# Reading the interface between a minibinder and a MarR family regulator

The starting design is a 68-residue minibinder that lays its second and third helices, and the loop between them, against a DNA-binding transcriptional regulator of the MarR family. All complexes here are modelled, and all binding outcomes are predictions drawn from them rather than measurements.

Target sequence: MNETTVIGSTFEISQRILLMLNTLSDMQLDEHQIAAIDFISIYAADFNILDENLHGYGNYRFSEYPARKTLISNALKQLILCRYVTLAANSSGFTYAITDSGKAFIHKIHNNYAKEYAIAVKAVIGQFEGADFKDMYQEIIRIINLSTKEMTLNE

Starting binder: SVVKKAKRLIEKAFENPDDKEKAIKALQELAKILFNYIFDDGKKKKAYKSLSKKYDKLTEELEEKFFN

Here is the predicted structure of the unmutated complex.
């Protein structure tokens, strides 16, 4: 059951990242921004950004953020190996961008999930201008803590 | 057929163990096949999730081979 899945494969995460970087091709994103955008995008209803969660409403979905962060690095390594993503050193540290080869790959992919994920990514960036990691992280922590507090206080 | 094609591409990635470019091309073709199926809400999703785990192991092996 997809609603009970906490962690996907590194490949699955890598393909969402590639979709994200294609959607946001005018932005330079670091690893922390990528992890935050992905988490909010797949659970956008929990953040009052969209009407539905792309990845459902499983009881342990909020524990995914720490585990998903550890997988983002490996997913980026896969994308760099395949030459779909490059990294750059700049004043904000290491950032990642899609290559022309990665864009060509994504343009050949046509399925409903990819379309819905791209819509979610755009909606998240609309809510968090400039992909400000501090703002996204504070909101992620607020939602996680609120869910934990409500569960503890009600029982 | 699609599963058989995916298995053949996995084999091709290691066919020439010293040919990094050929291995990368095989990974790219395998990624194309898997992407179209693992995110679809179809009945074959579990089989293609299993293949994505094999993709992960293959990339780990190639990274160790060519970048260690």
């Amino acid at each position: 059951m997809n609603e009970t899945t906490v962690i996907g494969s590194t490949f699955e995460i890598s393909q969402r990242i590639l979709l994200m970087l294609n959607t946001l091709s005018d932005m330079q994103l670091d690893e922390h921004q990528i992890a935050a955008i992905d988490f909010i995008s797949i659970y956008a209803a929990d953040f009052n950004i969209l009407d539905e969660n792309l990845h459902g409403y499983g009881n342990y979905r909020f524990s995914e953020y720490p585990a998903r962060k550890t997988l983002i690095s490996n997913a980026l390594k896969q994308l760099i190996l395949c030459r779909y993503v490059t990294l750059a050193a700049n004043s904000s540290g290491f950032t990642y961008a899609i290559t022309d080869s990665g864009k060509a790959f994504i343009h050949k992919i046509h399925n409903n999930y990819a379309k819905e994920y791209a819509i979610a990514v755009k909606a998240v960036i609309g809510q968090f201008e400039g992909a400000d990691f501090k703002d996204m992280y504070q909101e992620i922590i607020r939602i996680i803590n609120l869910s934990t507090k409500e569960m503890t206080l009600n029982e | 057929s699609v599963v058989k094609k995916a298995k053949r591409l996995i084999e091709k990635a290691f066919e020439n163990p010293d040919d990094k470019e050929k291995a990368i091309k095989a990974l790219q073709e395998l990624a194309k096949i898997l992407f179209n199926y693992i995110f679809d809400d179809g009945k074959k999703k579990k089989a293609y999730k299993s293949l994505s785990k094999k993709y992960d192991k293959l990339t780990e092996e190639l990274e160790e081979k060519f970048f260690n």

Target residues are always labelled as such; all others belong to the binder. Ala31, Leu34, Ile38, Ser52 and Tyr55 surround target Phe11, while Phe35 rests against target Gln15, Leu19, Phe105 and Ile109. Leu27, Thr59, Glu63 and Phe67 gather around target Leu81. Glu21 forms a salt bridge with target Arg83, and Asp56 hydrogen-bonds to target Gln78 and the backbone of target Thr10 and Phe11.

Each variant is made from the best design so far, called the template. Its substitutions carry forward only if it becomes the new template.

## Alanine 31 to glutamate, phenylalanine 35 to tyrosine

Problem: Is this pair of substitutions neutral as far as binding goes?

Solution: No, it is predicted to be highly detrimental. The variant has no reliable docked position, so its contacts cannot be read. In the template, both second-helix residues touch hydrophobic target side chains, including Phe105. Burying a charge or a hydroxyl there is plausibly costly, though we cannot separate the two.

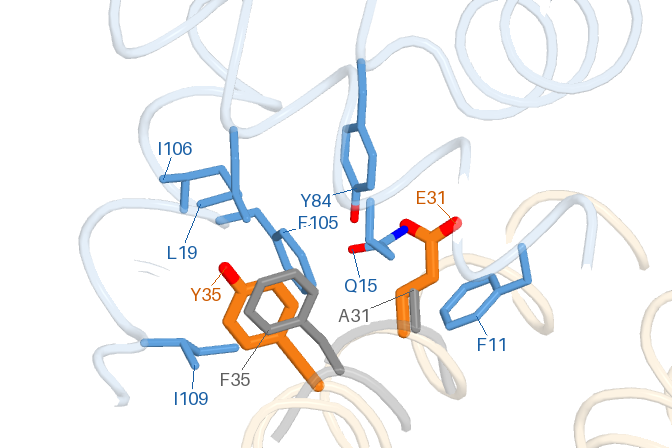
Alanine 31 to glutamate and phenylalanine 35 to tyrosine near target Phe11 and Phe105, with old side chains gray, new ones orange and target residues blue. These views use one predicted model apiece and draw its polar contacts as dashes; only those that persist from model to model count as bonds in the text.

## Phenylalanine 35 to isoleucine, phenylalanine 39 to tyrosine

Problem: Should we consider this variant a downgrade from the template?

Solution: No, it is predicted to be a lateral move. Ile35 loses target Leu19 but keeps the other three partners. In the loop, Tyr39 retains target Tyr113 while releasing target Glu12 and Gln15. New packing by Lys32 and Tyr48 may offset these losses.

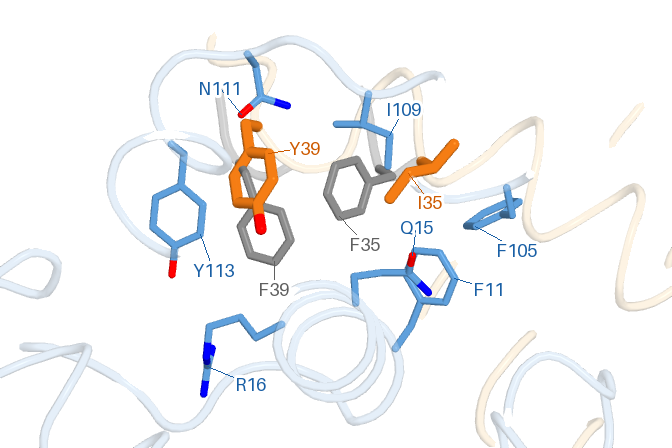
Phenylalanine 35 to isoleucine and phenylalanine 39 to tyrosine, with target Gln15, Phe105, Ile109 and Tyr113.

## Aspartate 40 to glutamate, serine 52 to isoleucine

Problem: Do these substitutions make the binder less effective?

Solution: No, it is predicted to be more effective, and this variant becomes the template. On the third helix, Ile52 gives up serine's hydrogen bond to target Ser9 but offers target Phe11 a larger nonpolar surface. That may be the gain, since loop position 40 goes from grazing target Asn111 to no lasting contact, and Lys49 loses its salt bridge to target Glu12.

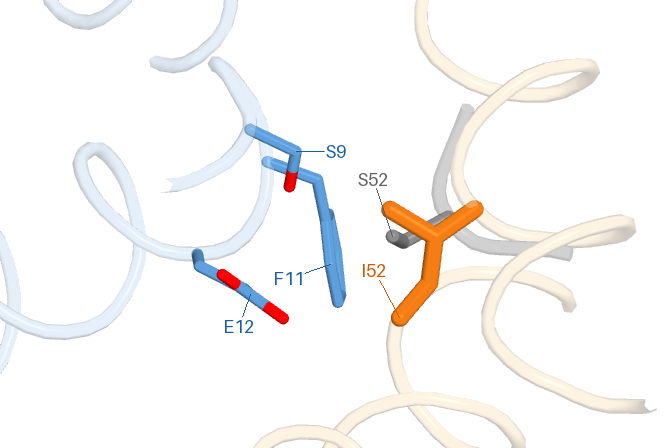
Serine 52 to isoleucine, with target Ser9, Phe11 and Glu12.

## Isoleucine 24 to valine, aspartate 56 to asparagine

Problem: Imagine a binder differing from the template only by this pair. How would its affinity compare?

Solution: Predicted affinity is much lower. Val24 settles against target Cys82 and Arg83, which isoleucine only brushed. Asn56 keeps the hydrogen bond to target Gln78 but loses those to the backbone of target Thr10 and Phe11, and Thr59 loses its own bond to target Gln78. A carboxylate accepts hydrogen bonds through both oxygens, so the amide is probably a poor replacement.

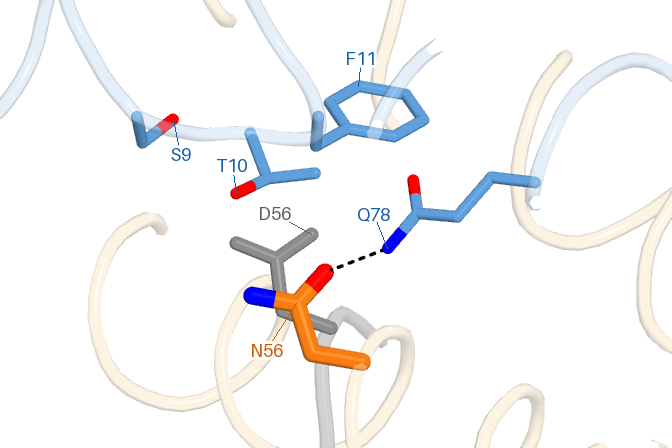
Aspartate 56 to asparagine, with target Thr10, Phe11 and Gln78.

## Lysine 32 to leucine, phenylalanine 39 to tyrosine, phenylalanine 67 to leucine

Problem: What consequence do these three substitutions have for binding?

Solution: Predicted binding becomes stronger, giving a new template. Leu32 lies against target Phe105 and Lys108, where lysine made only glancing contacts and brought a potentially repulsive charge. Tyr39 adds a hydrogen bond to target Glu12, and Leu67 stays on target Leu81. Nearby, Phe35's backbone bonds to target Asn111, and Asn36 to the backbone of target Lys108. No single substitution can take the credit.

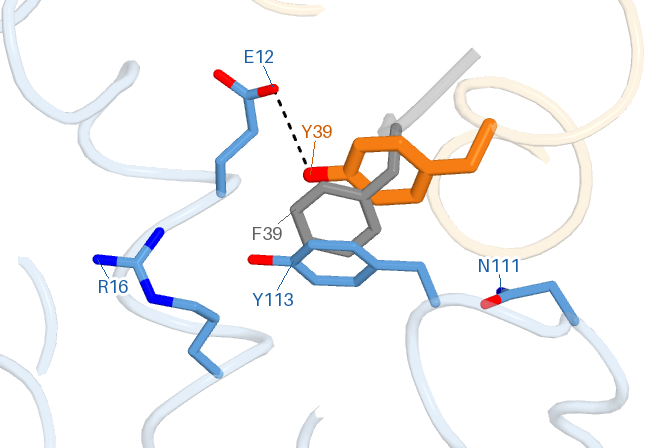
Phenylalanine 39 to tyrosine, with target Glu12, Asn111 and Tyr113.

## Leucine 34 to alanine, asparagine 36 to alanine

Problem: How does this variant compare with the template in affinity?

Solution: It is predicted to fall far short. Ala34 still touches target Phe11, though with less side chain to offer. Ala36 abandons target Ile109 and cannot make asparagine's hydrogen bonds to the backbone of target Lys108 and His110. Phe35's backbone bond also disappears, suggesting that this end of the second helix comes loose.

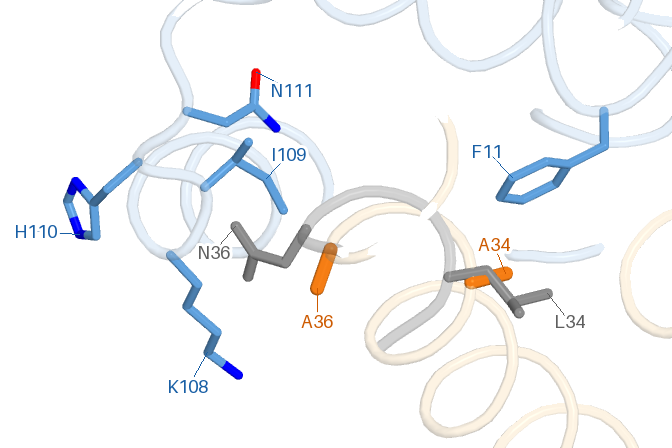
Leucine 34 to alanine and asparagine 36 to alanine, with target Phe11, Lys108, Ile109 and His110.

## Isoleucine 38 to methionine, glutamate 63 to isoleucine

Problem: Are these substitutions neutral for binding?

Solution: No, they are predicted to be beneficial, and the template takes both. From the loop, the longer, flexible Met38 reaches target Phe11 as well as target Glu12. Ile63 trades glutamate's hydrogen bond to the backbone of target Gln78 for packing on that residue, while keeping target Lys77 and Leu81. Better nonpolar coverage at either site could explain the gain.

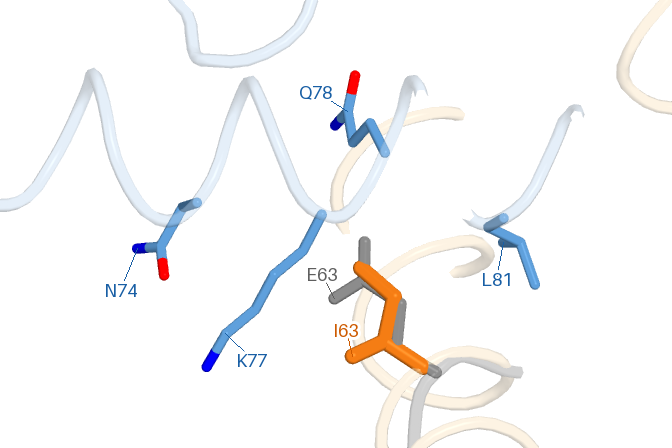
Glutamate 63 to isoleucine, with target Lys77, Gln78 and Leu81.

## Tyrosine 39 to tryptophan, lysine 45 to aspartate, isoleucine 52 to lysine

Problem: Is this variant a step down from the template?

Solution: No, it is predicted to be about level. The broad Trp39 ring spans target Phe11, Glu12, Gln15 and Tyr113, Lys52 forms a salt bridge with target Glu12, and Asp45 drops a faint contact with target Glu3. However, positions 31, 35, 38 and 52 all stop packing against target Phe11, so gains and losses seem to cancel.

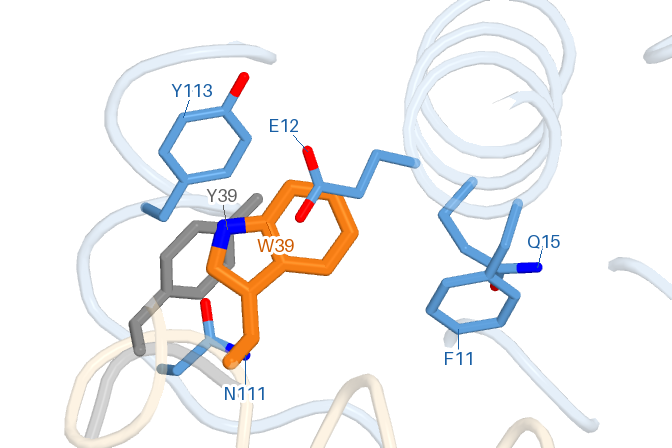
Tyrosine 39 to tryptophan, with target Phe11, Glu12, Gln15 and Tyr113.

## Glutamine 28 to proline, alanine 31 to glycine, threonine 59 to alanine

Problem: Do these changes leave the binder less effective?

Solution: Yes, far less effective in the prediction. Pro28 loses the hydrogen bond to the backbone of target Cys82, and Gly31 scarcely reaches target Phe11 and Phe105. Ala59 loses both its bond to target Gln78 and its contact with target Leu81. Proline and glycine may also destabilize the second helix.

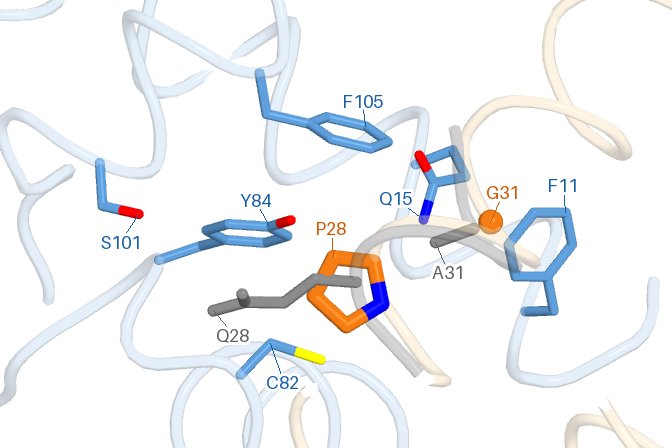
Glutamine 28 to proline and alanine 31 to glycine, with target Phe11, Cys82, Tyr84 and Phe105.

## Leucine 34 to phenylalanine, phenylalanine 35 to tyrosine

Problem: Suppose only these two residues change. What happens to affinity?

Solution: Predicted affinity is lower. Phe34 stays on target Phe11, while Tyr35 leaves it, touches target Phe105 and hydrogen-bonds to the backbone of target Gln15. Meanwhile Asn36, Tyr39 and Tyr55 each lose a packing partner. The added bulk may push neighbours out of place, outweighing the new bond.

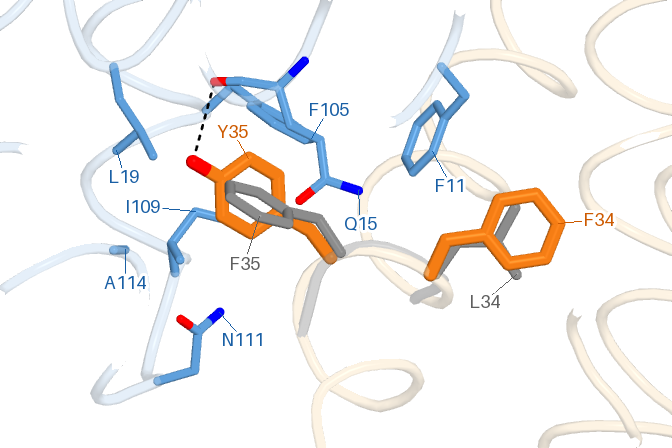
Leucine 34 to phenylalanine and phenylalanine 35 to tyrosine, with target Phe11, Gln15, Leu19 and Phe105.

## Alanine 31 to glycine, lysine 49 to arginine

Problem: What does this pair do to binding?

Solution: Predicted binding is essentially unchanged. Gly31 again loosens contact with target Phe11 and Phe105, while Arg49 skims target Glu3 through Val6, where lysine had no stable partner. Glycine is tolerable here, which points toward Pro28 or Ala59 as the larger problem in the earlier glycine variant.

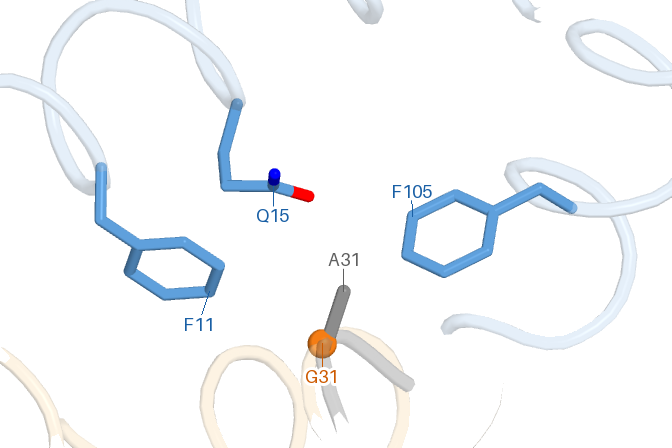
Alanine 31 to glycine, with target Phe11, Gln15 and Phe105.

## Isoleucine 24 to valine, lysine 49 to asparagine

Problem: How does this variant's affinity stand against the template's?

Solution: The two are predicted to match closely. Valine, one carbon smaller, still rests on target Cys82, and neither residue at position 49 holds the target. Tolerance of Val24 strengthens the inference that Asn56 drove the loss when those two appeared together.

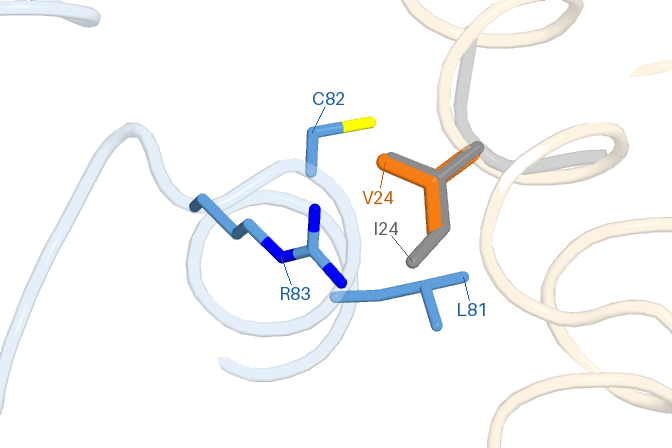
Isoleucine 24 to valine, with target Leu81, Cys82 and Arg83.

## Glutamate 21 to leucine, lysine 45 to glutamate

Problem: Is this a neutral change for binding?

Solution: No, it is predicted to be strongly detrimental. Leu21, early in the second helix, cannot form the salt bridge with target Arg83 and only grazes that region. Glu45 loses a marginal contact with target Glu3. Since an acidic residue at 45 was tolerated earlier, the missing bridge is the likelier cause.

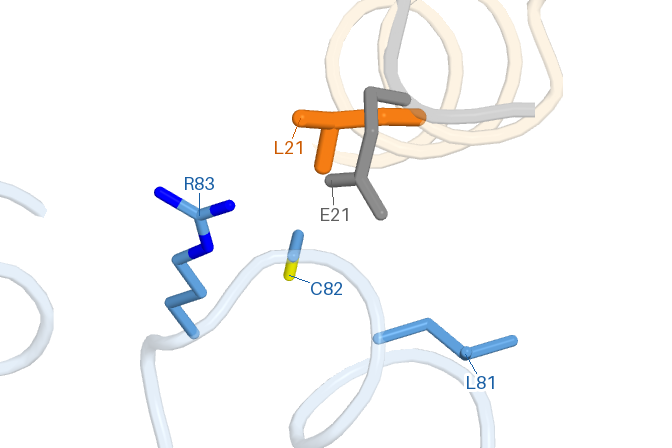
Glutamate 21 to leucine, with the old binder laid onto the new pose beside target Leu81, Cys82 and Arg83.

## Asparagine 36 to threonine, tyrosine 55 to methionine

Problem: Would we call this variant a downgrade?

Solution: Yes, a predicted downgrade. Thr36 is polar but apparently too short to reproduce the bonds to the backbone of target Lys108 and His110. Met55 keeps target Phe11 but leaves target Gln78, which also loses its bond to Asp56. Either substitution could be responsible.

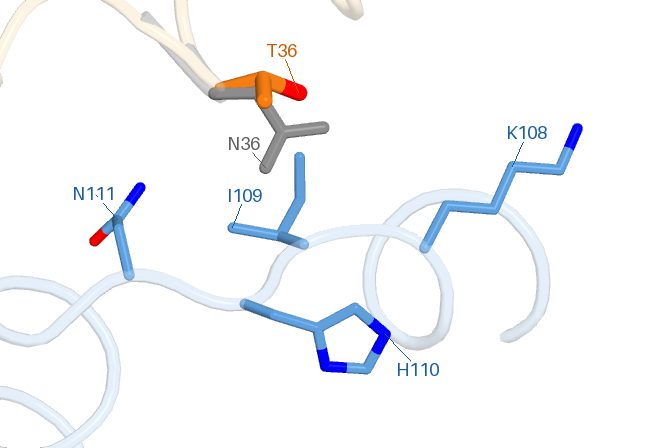
Asparagine 36 to threonine, with target Lys108, Ile109, His110 and Asn111.

## Lysine 49 to phenylalanine, tyrosine 55 to valine, aspartate 56 to glycine

Problem: Do these substitutions reduce the binder's effectiveness?

Solution: Yes, the predicted drop is large. Phe49, like lysine, finds no steady partner. Val55 keeps only target Phe11, Gly56 forfeits all of aspartate's contacts, and Thr59 loses its bond to target Gln78. Dismantling this polar network on the third helix probably accounts for much of the damage.

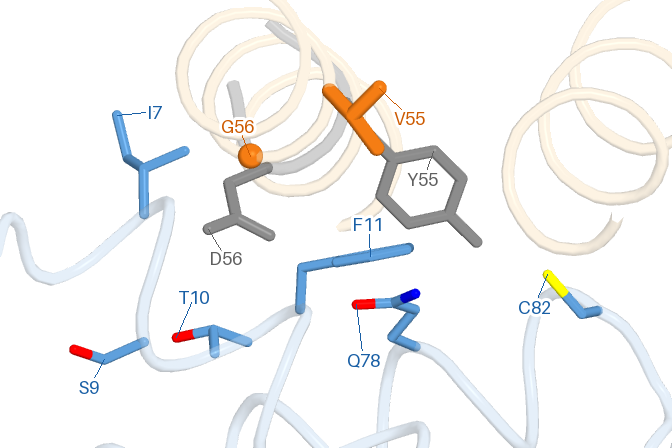
Tyrosine 55 to valine and aspartate 56 to glycine, with target Thr10, Phe11 and Gln78.

## Tyrosine 39 to glutamate, isoleucine 52 to histidine

Problem: Picture the template with just these two changes. How would affinity compare?

Solution: It is predicted to be lower. Glu39 keeps target Tyr113 but loses target Asn111. His52 still touches target Phe11, although Ala31 and Phe35 no longer do. Lysine was tolerated at 52, so polarity there is an incomplete explanation; replacing the ring at 39 with a negative charge near target Glu12 may matter more.

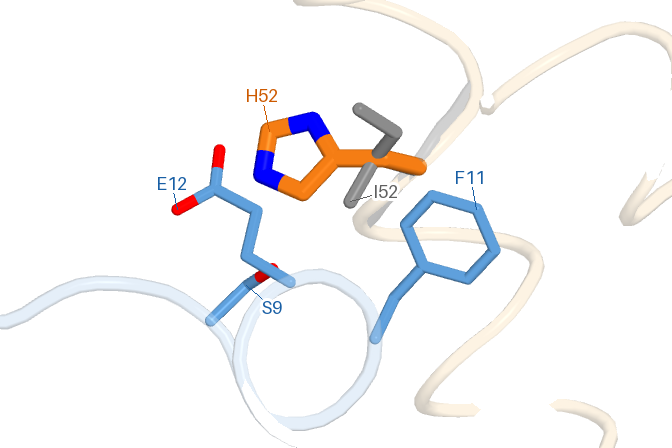
Isoleucine 52 to histidine, with target Ser9, Phe11 and Glu12.

## Isoleucine 24 to glutamate, phenylalanine 35 to leucine

Problem: What follows for binding from these two substitutions?

Solution: Predicted binding becomes much weaker. Glu24 leaves target Cys82 and forms a salt bridge with target Arg83, but Glu21 loses its own, so no bridge is added. Leu35 gains target Phe105 while losing target Phe11, Leu19 and the backbone bond to target Asn111. Isoleucine was tolerated at 35 in an earlier setting, so the missing ring alone may not explain this result.

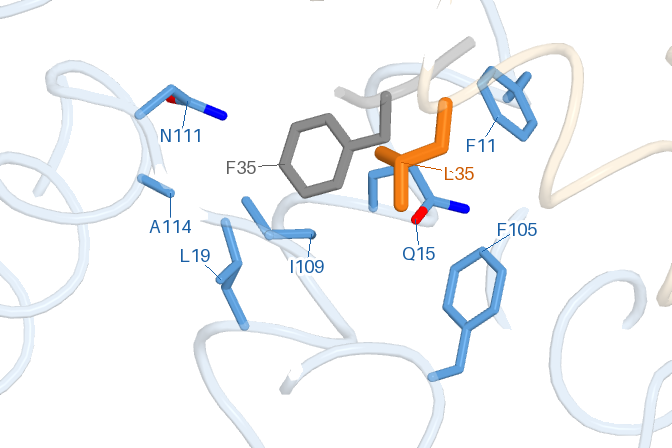
Phenylalanine 35 to leucine, with target Phe11, Leu19, Phe105 and Asn111.

## What this target wants from a binder

The best design is the template completed by Met38 and Ile63, which also carries Leu32, Tyr39, Glu40, Ile52 and Leu67. Its predicted binding is far better than the starting design's, and its interface is modelled with confidence.

Final binder: SVVKKAKRLIEKAFENPDDKEKAIKALQELALILFNYMYEDGKKKKAYKSLIKKYDKLTEELIEKFLN

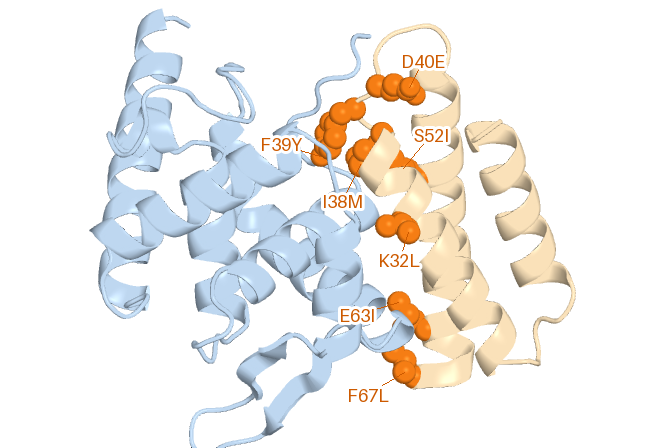
The final complex, with the target pale blue, the binder pale orange and side chains that differ from the start shown as orange spheres.

The predictions favor nonpolar coverage of two patches. Around target Phe11 and Phe105, that means a small residue at 31, leucines at 32 and 34, phenylalanine at 35, methionine at 38 and isoleucine at 52, with aromatic rings at 39 and 55. Around target Leu81 and Cys82, it means aliphatic side chains at 24, 27, 62, 63 and 67.

They also favor keeping specific polar links: Glu21 to target Arg83, Gln28 and Asn36 to the target backbone, Asp56 to the backbone of target Thr10 and Phe11, and both Asp56 and Thr59 to target Gln78. Position 49 appears permissive.

Although these substitutions were only tried in combination, the predictions argue against acidic residues at 24, 31 or 39, extra bulk at 34 and 35, proline in the second helix, and even conservative replacements that break those polar links.